Engineer: The target is acyl carrier protein from an Actinomycetes bacterium.

Target sequence: MIEVKIDVKLTSDRQLLNTDPVDIFDALAEVFFDDESVTEQDMAADYGIMKIDMDMWVSTNSVEEAFAIGVQAVKAAISAAAKQVPWVSAEIDSISAGQLEAA

Starting minibinder sequence: VDLERERRRIKEALSLIPPGGEIRHIRSKSIEIARRGRVYDEFRLEIFDGDGRQLYVFRTANKEEAFAVLRVLLDALRERLQ

Predicted structure:
Amino acid sequence: MIEVKIDVKLTSDRQLLNTDPVDIFDALAEVFFDDESVTEQDMAADYGIMKIDMDMWVSTNSVEEAFAIGVQAVKAAISAAAKQVPWVSAEIDSISAGQLEAA
Amino acid sequence: VDLERERRRIKEALSLIPPGGEIRHIRSKSIEIARRGRVYDEFRLEIFDGDGRQLYVFRTANKEEAFAVLRVLLDALRERLQ
């Protein structure tokens, strides 16, 4: 299995309310944890820098495939969140994928 | 009833974090045990302070329960931020 870690940055074309990051986290979680293409979903938020970490594991031996599946999972969550909180944009800021070292 | 207890625990944990900028971690995890061909989910909702100290944890294998508690946590956070 390959771990994929995706950082999501929140931006807006207007001044964000203090609660907007919480609303986005809520919306992202509703979709991300129901996504069956990934496992071991882990979400954390850092509201001081407006960043949400979305981590998962993908059942594959290909880093390229894990990257593609992880990006698709996060993009699906972002798309759904945009319908609920359309004044806040969530963008993928960074991606890392790594294979768990066999012991 | 259990949600009211968790709401109280969450509010107590959040009160230990200074307002206005401390890093918070809200986490939920699932664990897959593929060796036996079974999927086992364990959801963990956690609150950490800026020093990495765990101030709250809730664990369940029930997804509906996990999301109900997550909703309570997010609502408590909204109230604090307003």
């Amino acid at each position: 299995m390959i771990e994929v870690k995706i950082d999501v940055k929140l931006t807006s074309d207007r001044q964000l309310l203090n609660t907007d990051p919480v609303d986005i986290f809520d919306a992202l979680a509703e979709v991300f944890f129901d996504d069956e293409s990934v496992t071991e979903q882990d979400m954390a938020a850092d509201y001081g820098i407006m960043k949400i970490d979305m981590d998962m594991w993908v059942s594959t031996n290909s880093v390229e495939e894990a990257f593609a599946i992880g990006v698709q999972a996060v993009k699906a969550a972002i798309s759904a969140a945009a319908k609920q909180v359309p004044w806040v944009s969530a963008e993928i800021d960074s991606i890392s994928a790594g294979q768990l070292e066999a012991a | 009833v259990d949600l009211e207890r968790e709401r109280r625990r969450i509010k107590e944990a959040l009160s230990l974090i200074p307002p206005g900028g401390e890093i918070r971690h809200i986490r939920s995890k699932s664990i897959e045990i593929a060796r036996r061909g079974r999927v086992y989910d364990e959801f963990r909702l956690e609150i950490f302070d800026g020093d990495g100290r765990q101030l709250y944890v809730f664990r369940t294998a029930n997804k509906e329960e996990a999301f109900a508690v997550l909703r309570v946590l997010l609502d408590a956070l909204r109230e604090r931020l307003q």

Analyst: Every structure and outcome here is computed, not measured.

Engineer: What happens with the binder mutations Glu32→Arg and Phe43→Val?

Analyst: The pair comes out behind the starting design in the prediction. Glu32, on the binder's first strand, originally hydrogen-bonds through backbone to target Glu40, while Phe43, on the second strand, grazes target Phe33. The variant has no reliable placement on the target, and either mutation could be responsible. The start remains the parent sequence.

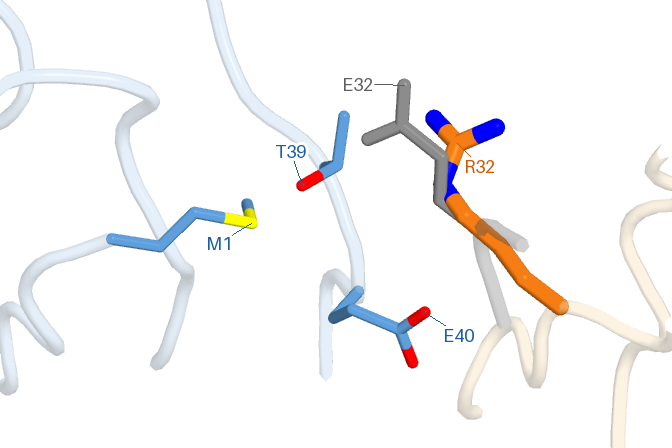
Binder Glu32→Arg near target Thr39 and Glu40, with the old side chain gray, the new one orange and target residues blue. In every panel, a dashed line is a polar contact in that particular model; some don't hold up in repeat predictions, and the text doesn't count them.

Engineer: And Leu55→Val, on the binder's third strand?

Analyst: It comes out about level in the prediction, so Leu55 stays. Neither side chain keeps a contact with the target. Elsewhere, binder Lys63 gains a hydrogen bond to the backbone of target Phe33, with no evident benefit.

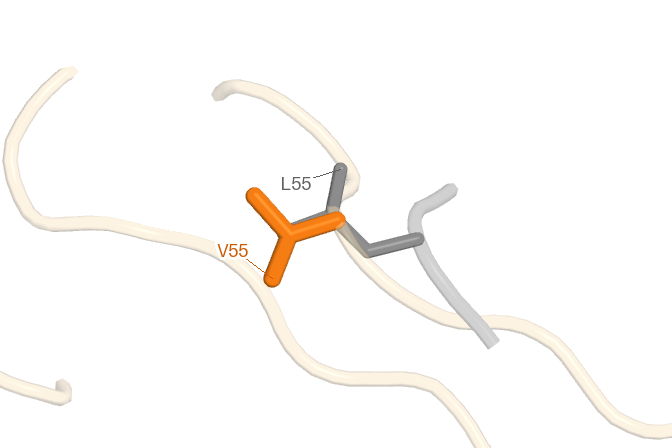
Binder Leu55→Val, with no target residue near enough to draw.

Engineer: The next round combines Ile17→Ser and His25→Ser. How does it fare?

Analyst: It comes out ahead in the prediction and becomes the parent sequence. On the binder's first strand, His25 only brushes target Ala44 and Ala45, whereas Ser25 rests against Ala44. The pose shifts, and binder Gln82 meets target Thr19. Binder position 17, in a loop, makes no lasting contact either way. A smaller residue at 25 may let the strands approach, but the two mutations aren't separated.

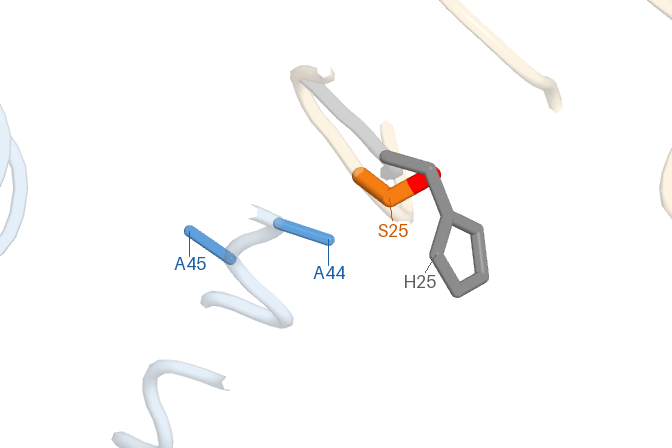
Binder His25→Ser beside target Ala44 and Ala45.

Engineer: What about Leu77→Phe, on the binder's second helix?

Analyst: That falls behind in the prediction, and Leu77 is kept. Both side chains lie against target Val22 and Tyr47, so the contacts don't explain the loss. Perhaps the larger, rigid ring fits that hydrophobic patch less well.

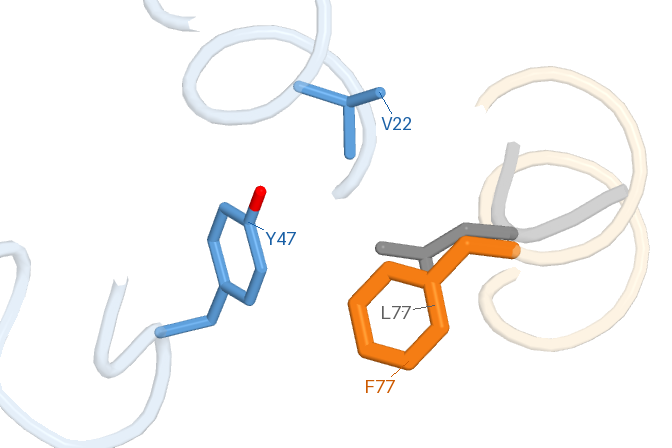
Binder Leu77→Phe with target Val22 and Tyr47.

Engineer: How do Ser28→Tyr and Leu81→Ser do together?

Analyst: They come out far behind in the prediction and are dropped. In the parent sequence, Ser28 on the first strand touches target Phe33, and Leu81 on the second helix touches target Asn18. The variant yields no dependable complex. Tyrosine could crowd the strand, or serine could remove useful nonpolar surface from the helix.

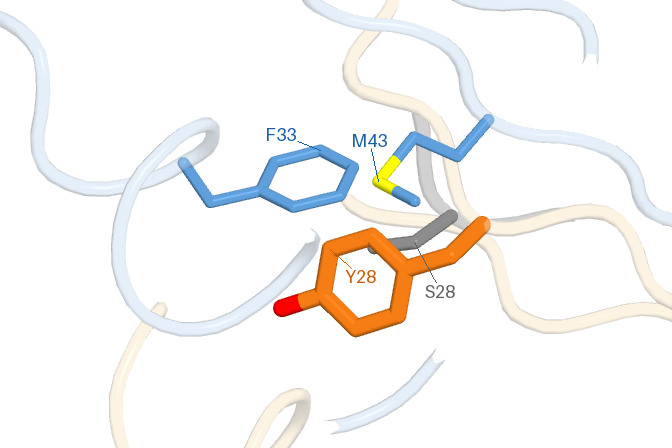
Binder Ser28→Tyr near target Phe33 and Met43.

Engineer: And Phe43→Leu with Phe67→Gln?

Analyst: The prediction puts that far behind, so both phenylalanines stay. Binder Phe43 has no persistent target contact here, but Phe67, on the second helix, leans on target Phe33. The variant's own contacts are uncertain. Putting a polar amide in that aromatic contact is a plausible cost, though position 43 could matter to the binder's fold.

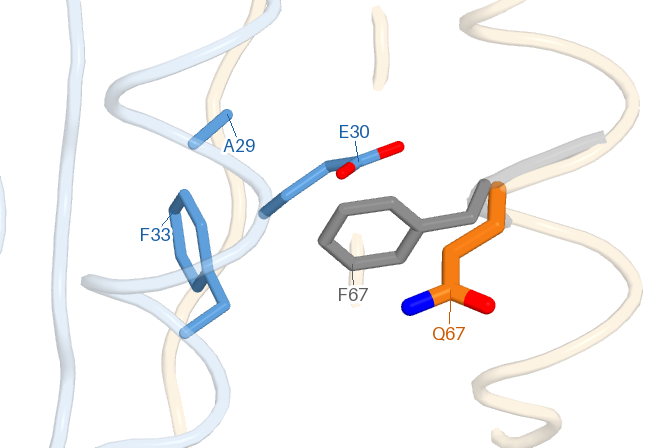
Binder Phe67→Gln, overlaid on the parent sequence's pose, with target Ala29, Glu30 and Phe33.

Engineer: What comes of Ser25→Tyr plus Lys29→Ala?

Analyst: This round lands far behind in the prediction, and neither mutation is kept. Binder Ser25 sits against target Ala44, while Lys29 has no regular partner. With both replaced, the binder can't be placed with confidence. That fits the idea that position 25 has little room for a ring, although losing the lysine may contribute.

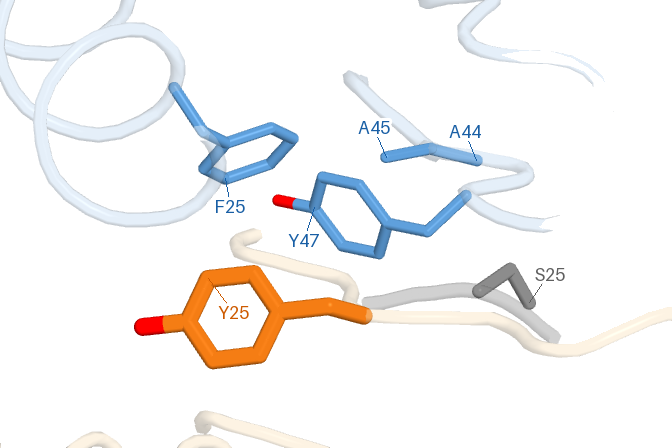
Binder Ser25→Tyr among target Phe25, Ala44, Ala45 and Tyr47.

Engineer: Next are Arg27→Leu and Leu70→Ser. Where do they land?

Analyst: Far behind in the prediction, leaving the parent sequence unchanged. Arg27, on the binder's first strand, lies against target Asp42 and forms a salt bridge with it. Leu70, on the second helix, lightly touches target Phe25 and Ala29. The variant gives up both a charge pair and a hydrophobic helix residue, and no convincing pose emerges.

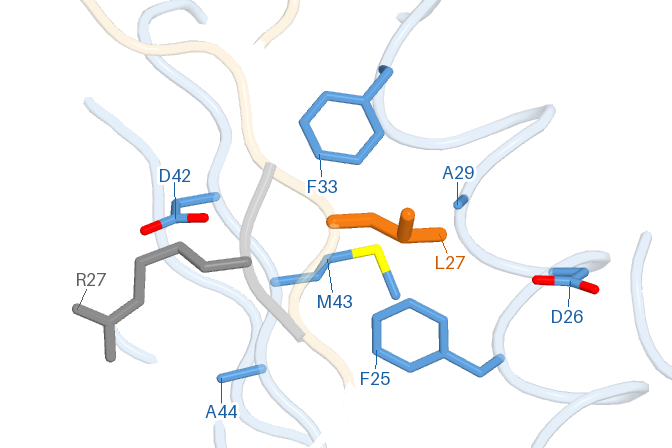
Binder Arg27→Leu with target residues including Phe25, Phe33, Asp42 and Met43.

Engineer: What about Arg24→Asp with Leu70→Val?

Analyst: They also come out far behind in the prediction and are discarded. Binder Arg24 holds no steady contact beforehand, Leu70 has only its light ones, and the variant's position is unresolved. The target face is acidic, so a new aspartate might be repelled by target Asp46. Valine is also shorter than leucine and less suited to a helix.

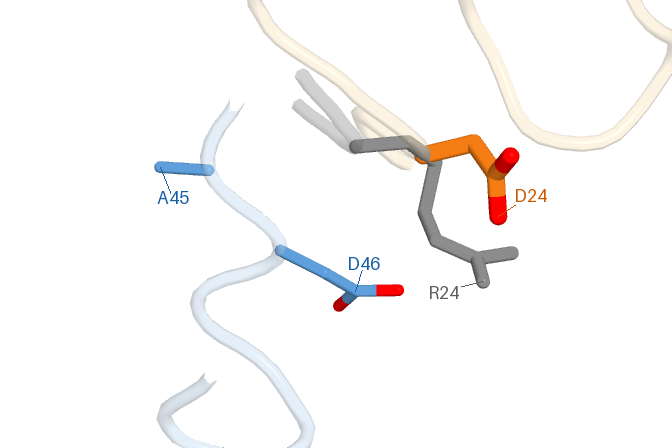
Binder Arg24→Asp, overlaid on the parent sequence's pose, near target Ala45 and Asp46.

Engineer: And Leu70→Asn alone?

Analyst: By itself it falls far behind in the prediction, with no reliable docking, so Leu70 stays. This isolates a position that matters despite its faint contact with target Phe25 and Ala29. Serine, valine and asparagine all appear in heavily losing variants, which suggests that leucine's length and hydrophobicity together support the interface or the binder's core.

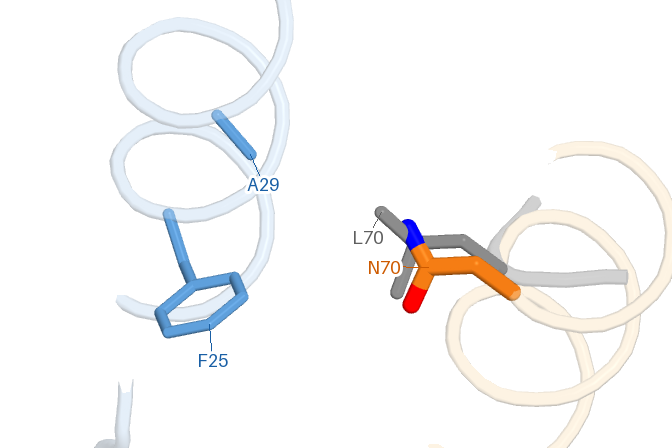
Binder Leu70→Asn beside target Phe25 and Ala29.

Engineer: What does Lys63→Met do, on the same helix?

Analyst: It leaves the design far behind in the prediction and isn't carried forward. Binder Lys63 forms a salt bridge with target Asp34 and a hydrogen bond to the backbone of target Phe33. Methionine has similar reach, but its side chain can make neither, which probably explains why the variant finds no clear pose.

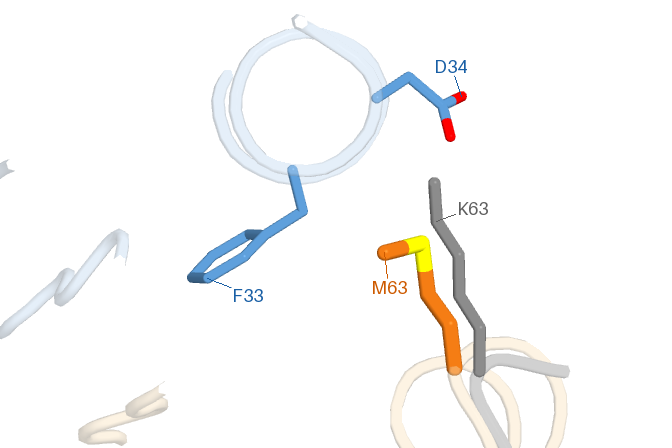
Binder Lys63→Met, overlaid on the parent sequence's pose, with target Phe33 and Asp34.

Engineer: How about Arg27→Met together with Ser30→Thr?

Analyst: That pair comes out far ahead in the prediction and is the new parent sequence. Binder position 27 gives up its salt bridge to target Asp42. Met27 instead nestles against target Phe25 and Phe33 and makes a backbone-to-backbone hydrogen bond with target Met43. Binder position 30 only skims target Glu40, before and after.

Nearby, binder Ile23 gains a backbone pairing with target Tyr47, binder Arg24 meets target Asp46, and binder Ser25 trades its contact with target Ala44 for a hydrogen bond to Tyr47. On the helix, Leu77 loses target Val22, and Arg78 loses its salt bridge to target Asp26. The binder's strand appears to pair more fully with the target's, plausibly anchored by methionine, though Thr30 may share the credit.

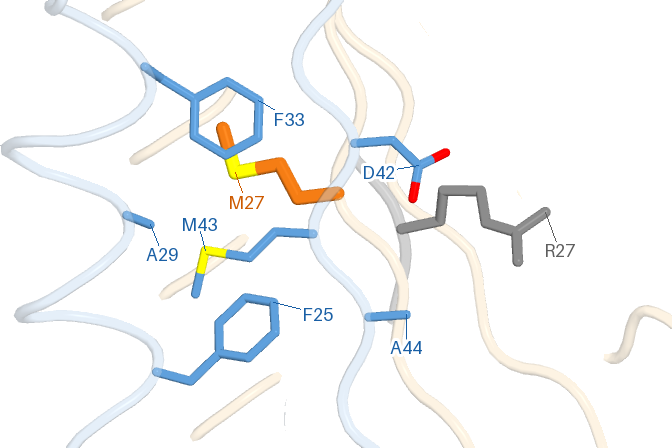
Binder Arg27→Met with target residues including Phe25, Phe33, Asp42 and Met43.

Engineer: What follows from Met27→Ile?

Analyst: The variant drops far behind in the prediction, so methionine is retained. Its contacts with target Phe25, Phe33 and Met43 give way to an uncertain placement. Isoleucine is hydrophobic too, but it branches next to the backbone and may not reach the aromatic rings as a long, flexible chain can.

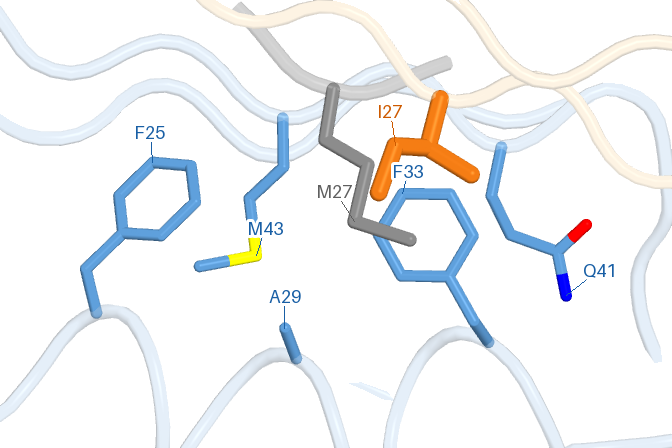
Binder Met27→Ile, overlaid on the parent sequence's pose, near target Phe25, Phe33 and Met43.

Engineer: And Ser25→Thr with Met27→Arg?

Analyst: Together they come out far behind in the prediction, and the parent sequence stands. Binder Ser25 pairs with the backbone of target Ala45 and both touches and hydrogen-bonds to target Tyr47, whereas Thr25 merely grazes target Met43 and Ala44. Binder Arg27 leaves the phenylalanines for target Asp42.

Binder Ile23, Arg24 and Ile26 also lose their contacts with target Tyr47, Asp46 and Ala44, respectively. Earlier contacts return at binder Lys63, Leu77 and Arg78, but apparently don't make up for the lost strand pairing.

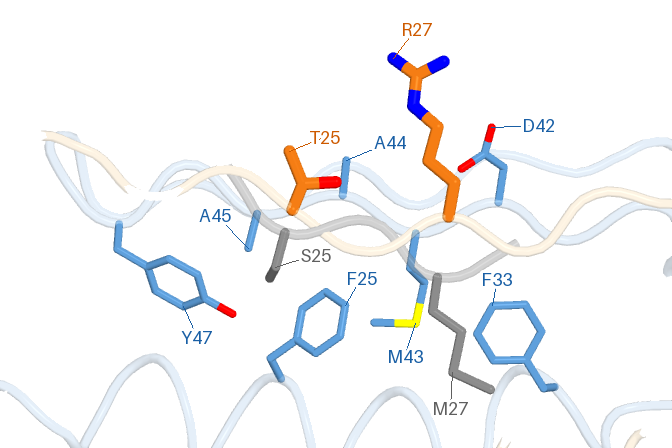
Binder Met27→Arg and Ser25→Thr with target residues including Phe33, Asp42, Met43, Ala45 and Tyr47.

Engineer: How does Leu74→Val fare, on the second helix?

Analyst: It moves ahead in the prediction and joins the parent sequence. Binder Val74 keeps leucine's contacts with target Val22 and Asp26 but no longer reaches target Phe25. Binder Ser25 now touches that ring, Ile23 settles against target Tyr47, and Leu77 regains target Val22. In exchange, binder Met27, Phe67 and Arg78 lose target Phe25, Phe33 and Val22, respectively. The smaller side chain may let its neighbours seat better, though the mixed changes leave the cause open.

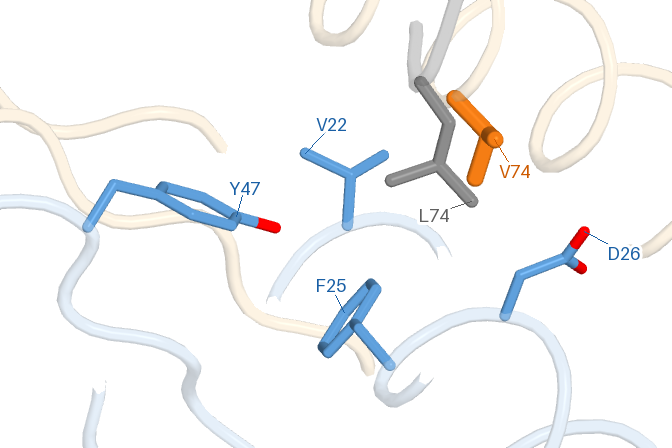
Binder Leu74→Val among target Val22, Phe25, Asp26 and Tyr47.

Engineer: What about the loop mutations Ser17→Ile and Glu22→Asn?

Analyst: The prediction puts them ahead, and both are carried forward. Binder Glu22 holds a negative charge close to target Asp46. Neutral Asn22 hydrogen-bonds to that aspartate and to the backbone of target Gly48. Binder position 17 returns to its original isoleucine, still without a stable contact. Replacing repulsion with hydrogen bonds is the likelier explanation, but Asn22 isn't tested alone.

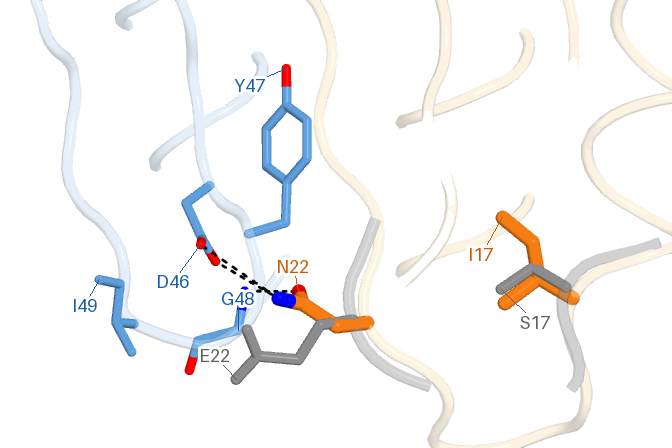
Binder Glu22→Asn and Ser17→Ile with target Asp46, Tyr47, Gly48 and Ile49.

Engineer: And Ile23→Val, next door?

Analyst: It finishes roughly even in the prediction, so Ile23 remains. Both residues pair with the backbone of target Tyr47 and lie against that residue, so isoleucine's extra carbon seems to add little.

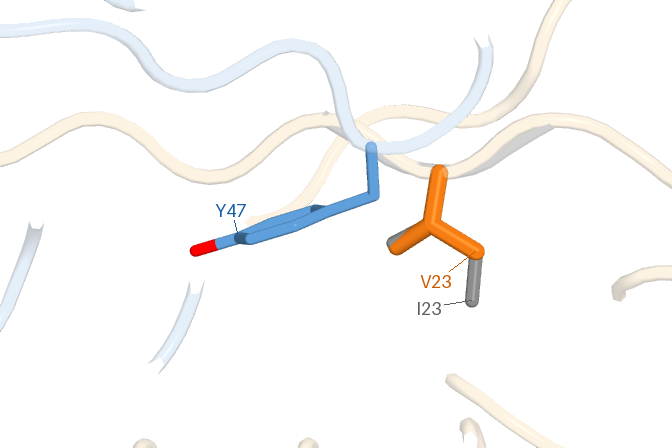
Binder Ile23→Val beside target Tyr47.

Engineer: What does Met27→Val give?

Analyst: A design far behind in the prediction, so Met27 stays. In the parent sequence it contacts target Phe33 and pairs with the backbone of target Met43, while the valine variant has no trustworthy pose. As with isoleucine, a short, branched side chain seems unable to stand in, even though such residues generally favor strands.

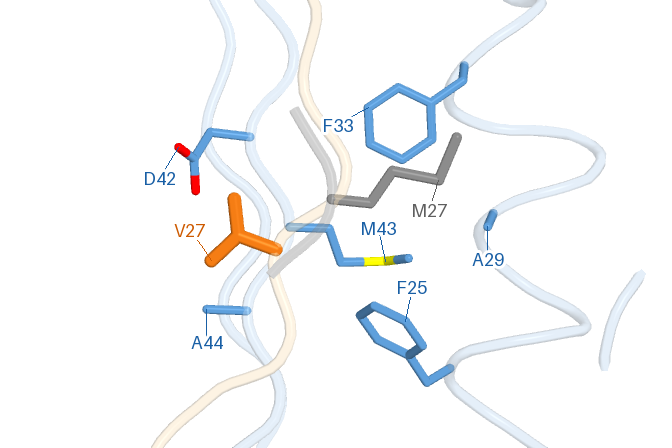
Binder Met27→Val, overlaid on the parent sequence's pose, near target Phe25, Phe33 and Met43.

Engineer: Which design is best overall?

Analyst: The one carrying Glu22→Asn, His25→Ser, Arg27→Met, Ser30→Thr and Leu74→Val. It comes out far ahead of the start in the prediction, with a confidently modelled interface.

Final sequence: VDLERERRRIKEALSLIPPGGNIRSIMSKTIEIARRGRVYDEFRLEIFDGDGRQLYVFRTANKEEAFAVLRVLVDALRERLQ

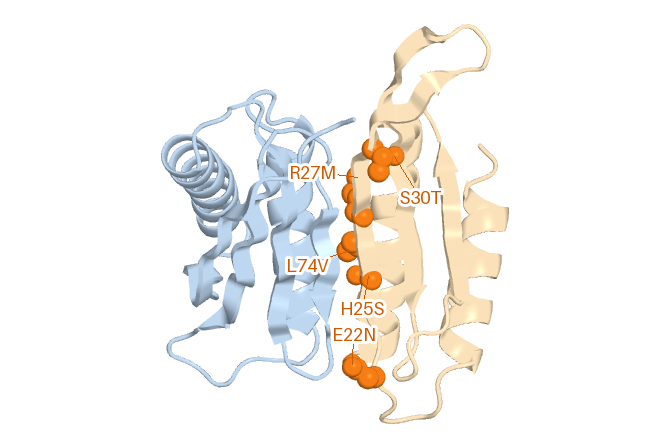
The whole final complex, with the target pale blue, the binder pale orange and side chains that differ from the start as orange spheres.

Engineer: So what does this target want from a binder?

Analyst: The predictions favor a strand paired along the target's own, with backbone hydrogen bonds from binder positions 23, 25, 27 and 29 to target Tyr47, Ala45, Met43 and Gln41, respectively. Along it they favor isoleucine or valine at 23, a small serine at 25, and a long, flexible methionine at 27 reaching target Phe33. A neutral hydrogen-bonding residue at 22 appears to suit target Asp46.

They also favor a helix with hydrophobic contacts flanked by positive charges. Binder Phe67 covers target Ala29, Leu70 meets target Phe25, a compact Val74 meets target Val22, and Leu77 and Leu81 lie against target Tyr47. Binder Lys63 pairs with target Asp34, Arg71 with target Asp26 and Glu30, and Arg78 with target Asp23, though only Lys63 is tested among these three.

On the binder, single mutations argue against isoleucine or valine at 27, an uncharged methionine at 63, polar asparagine at 70 and phenylalanine at 77. Paired mutations suggest, less firmly, avoiding bulky rings at 25 and 28, polar replacements at 67 and 81, and negative charge near target Asp46.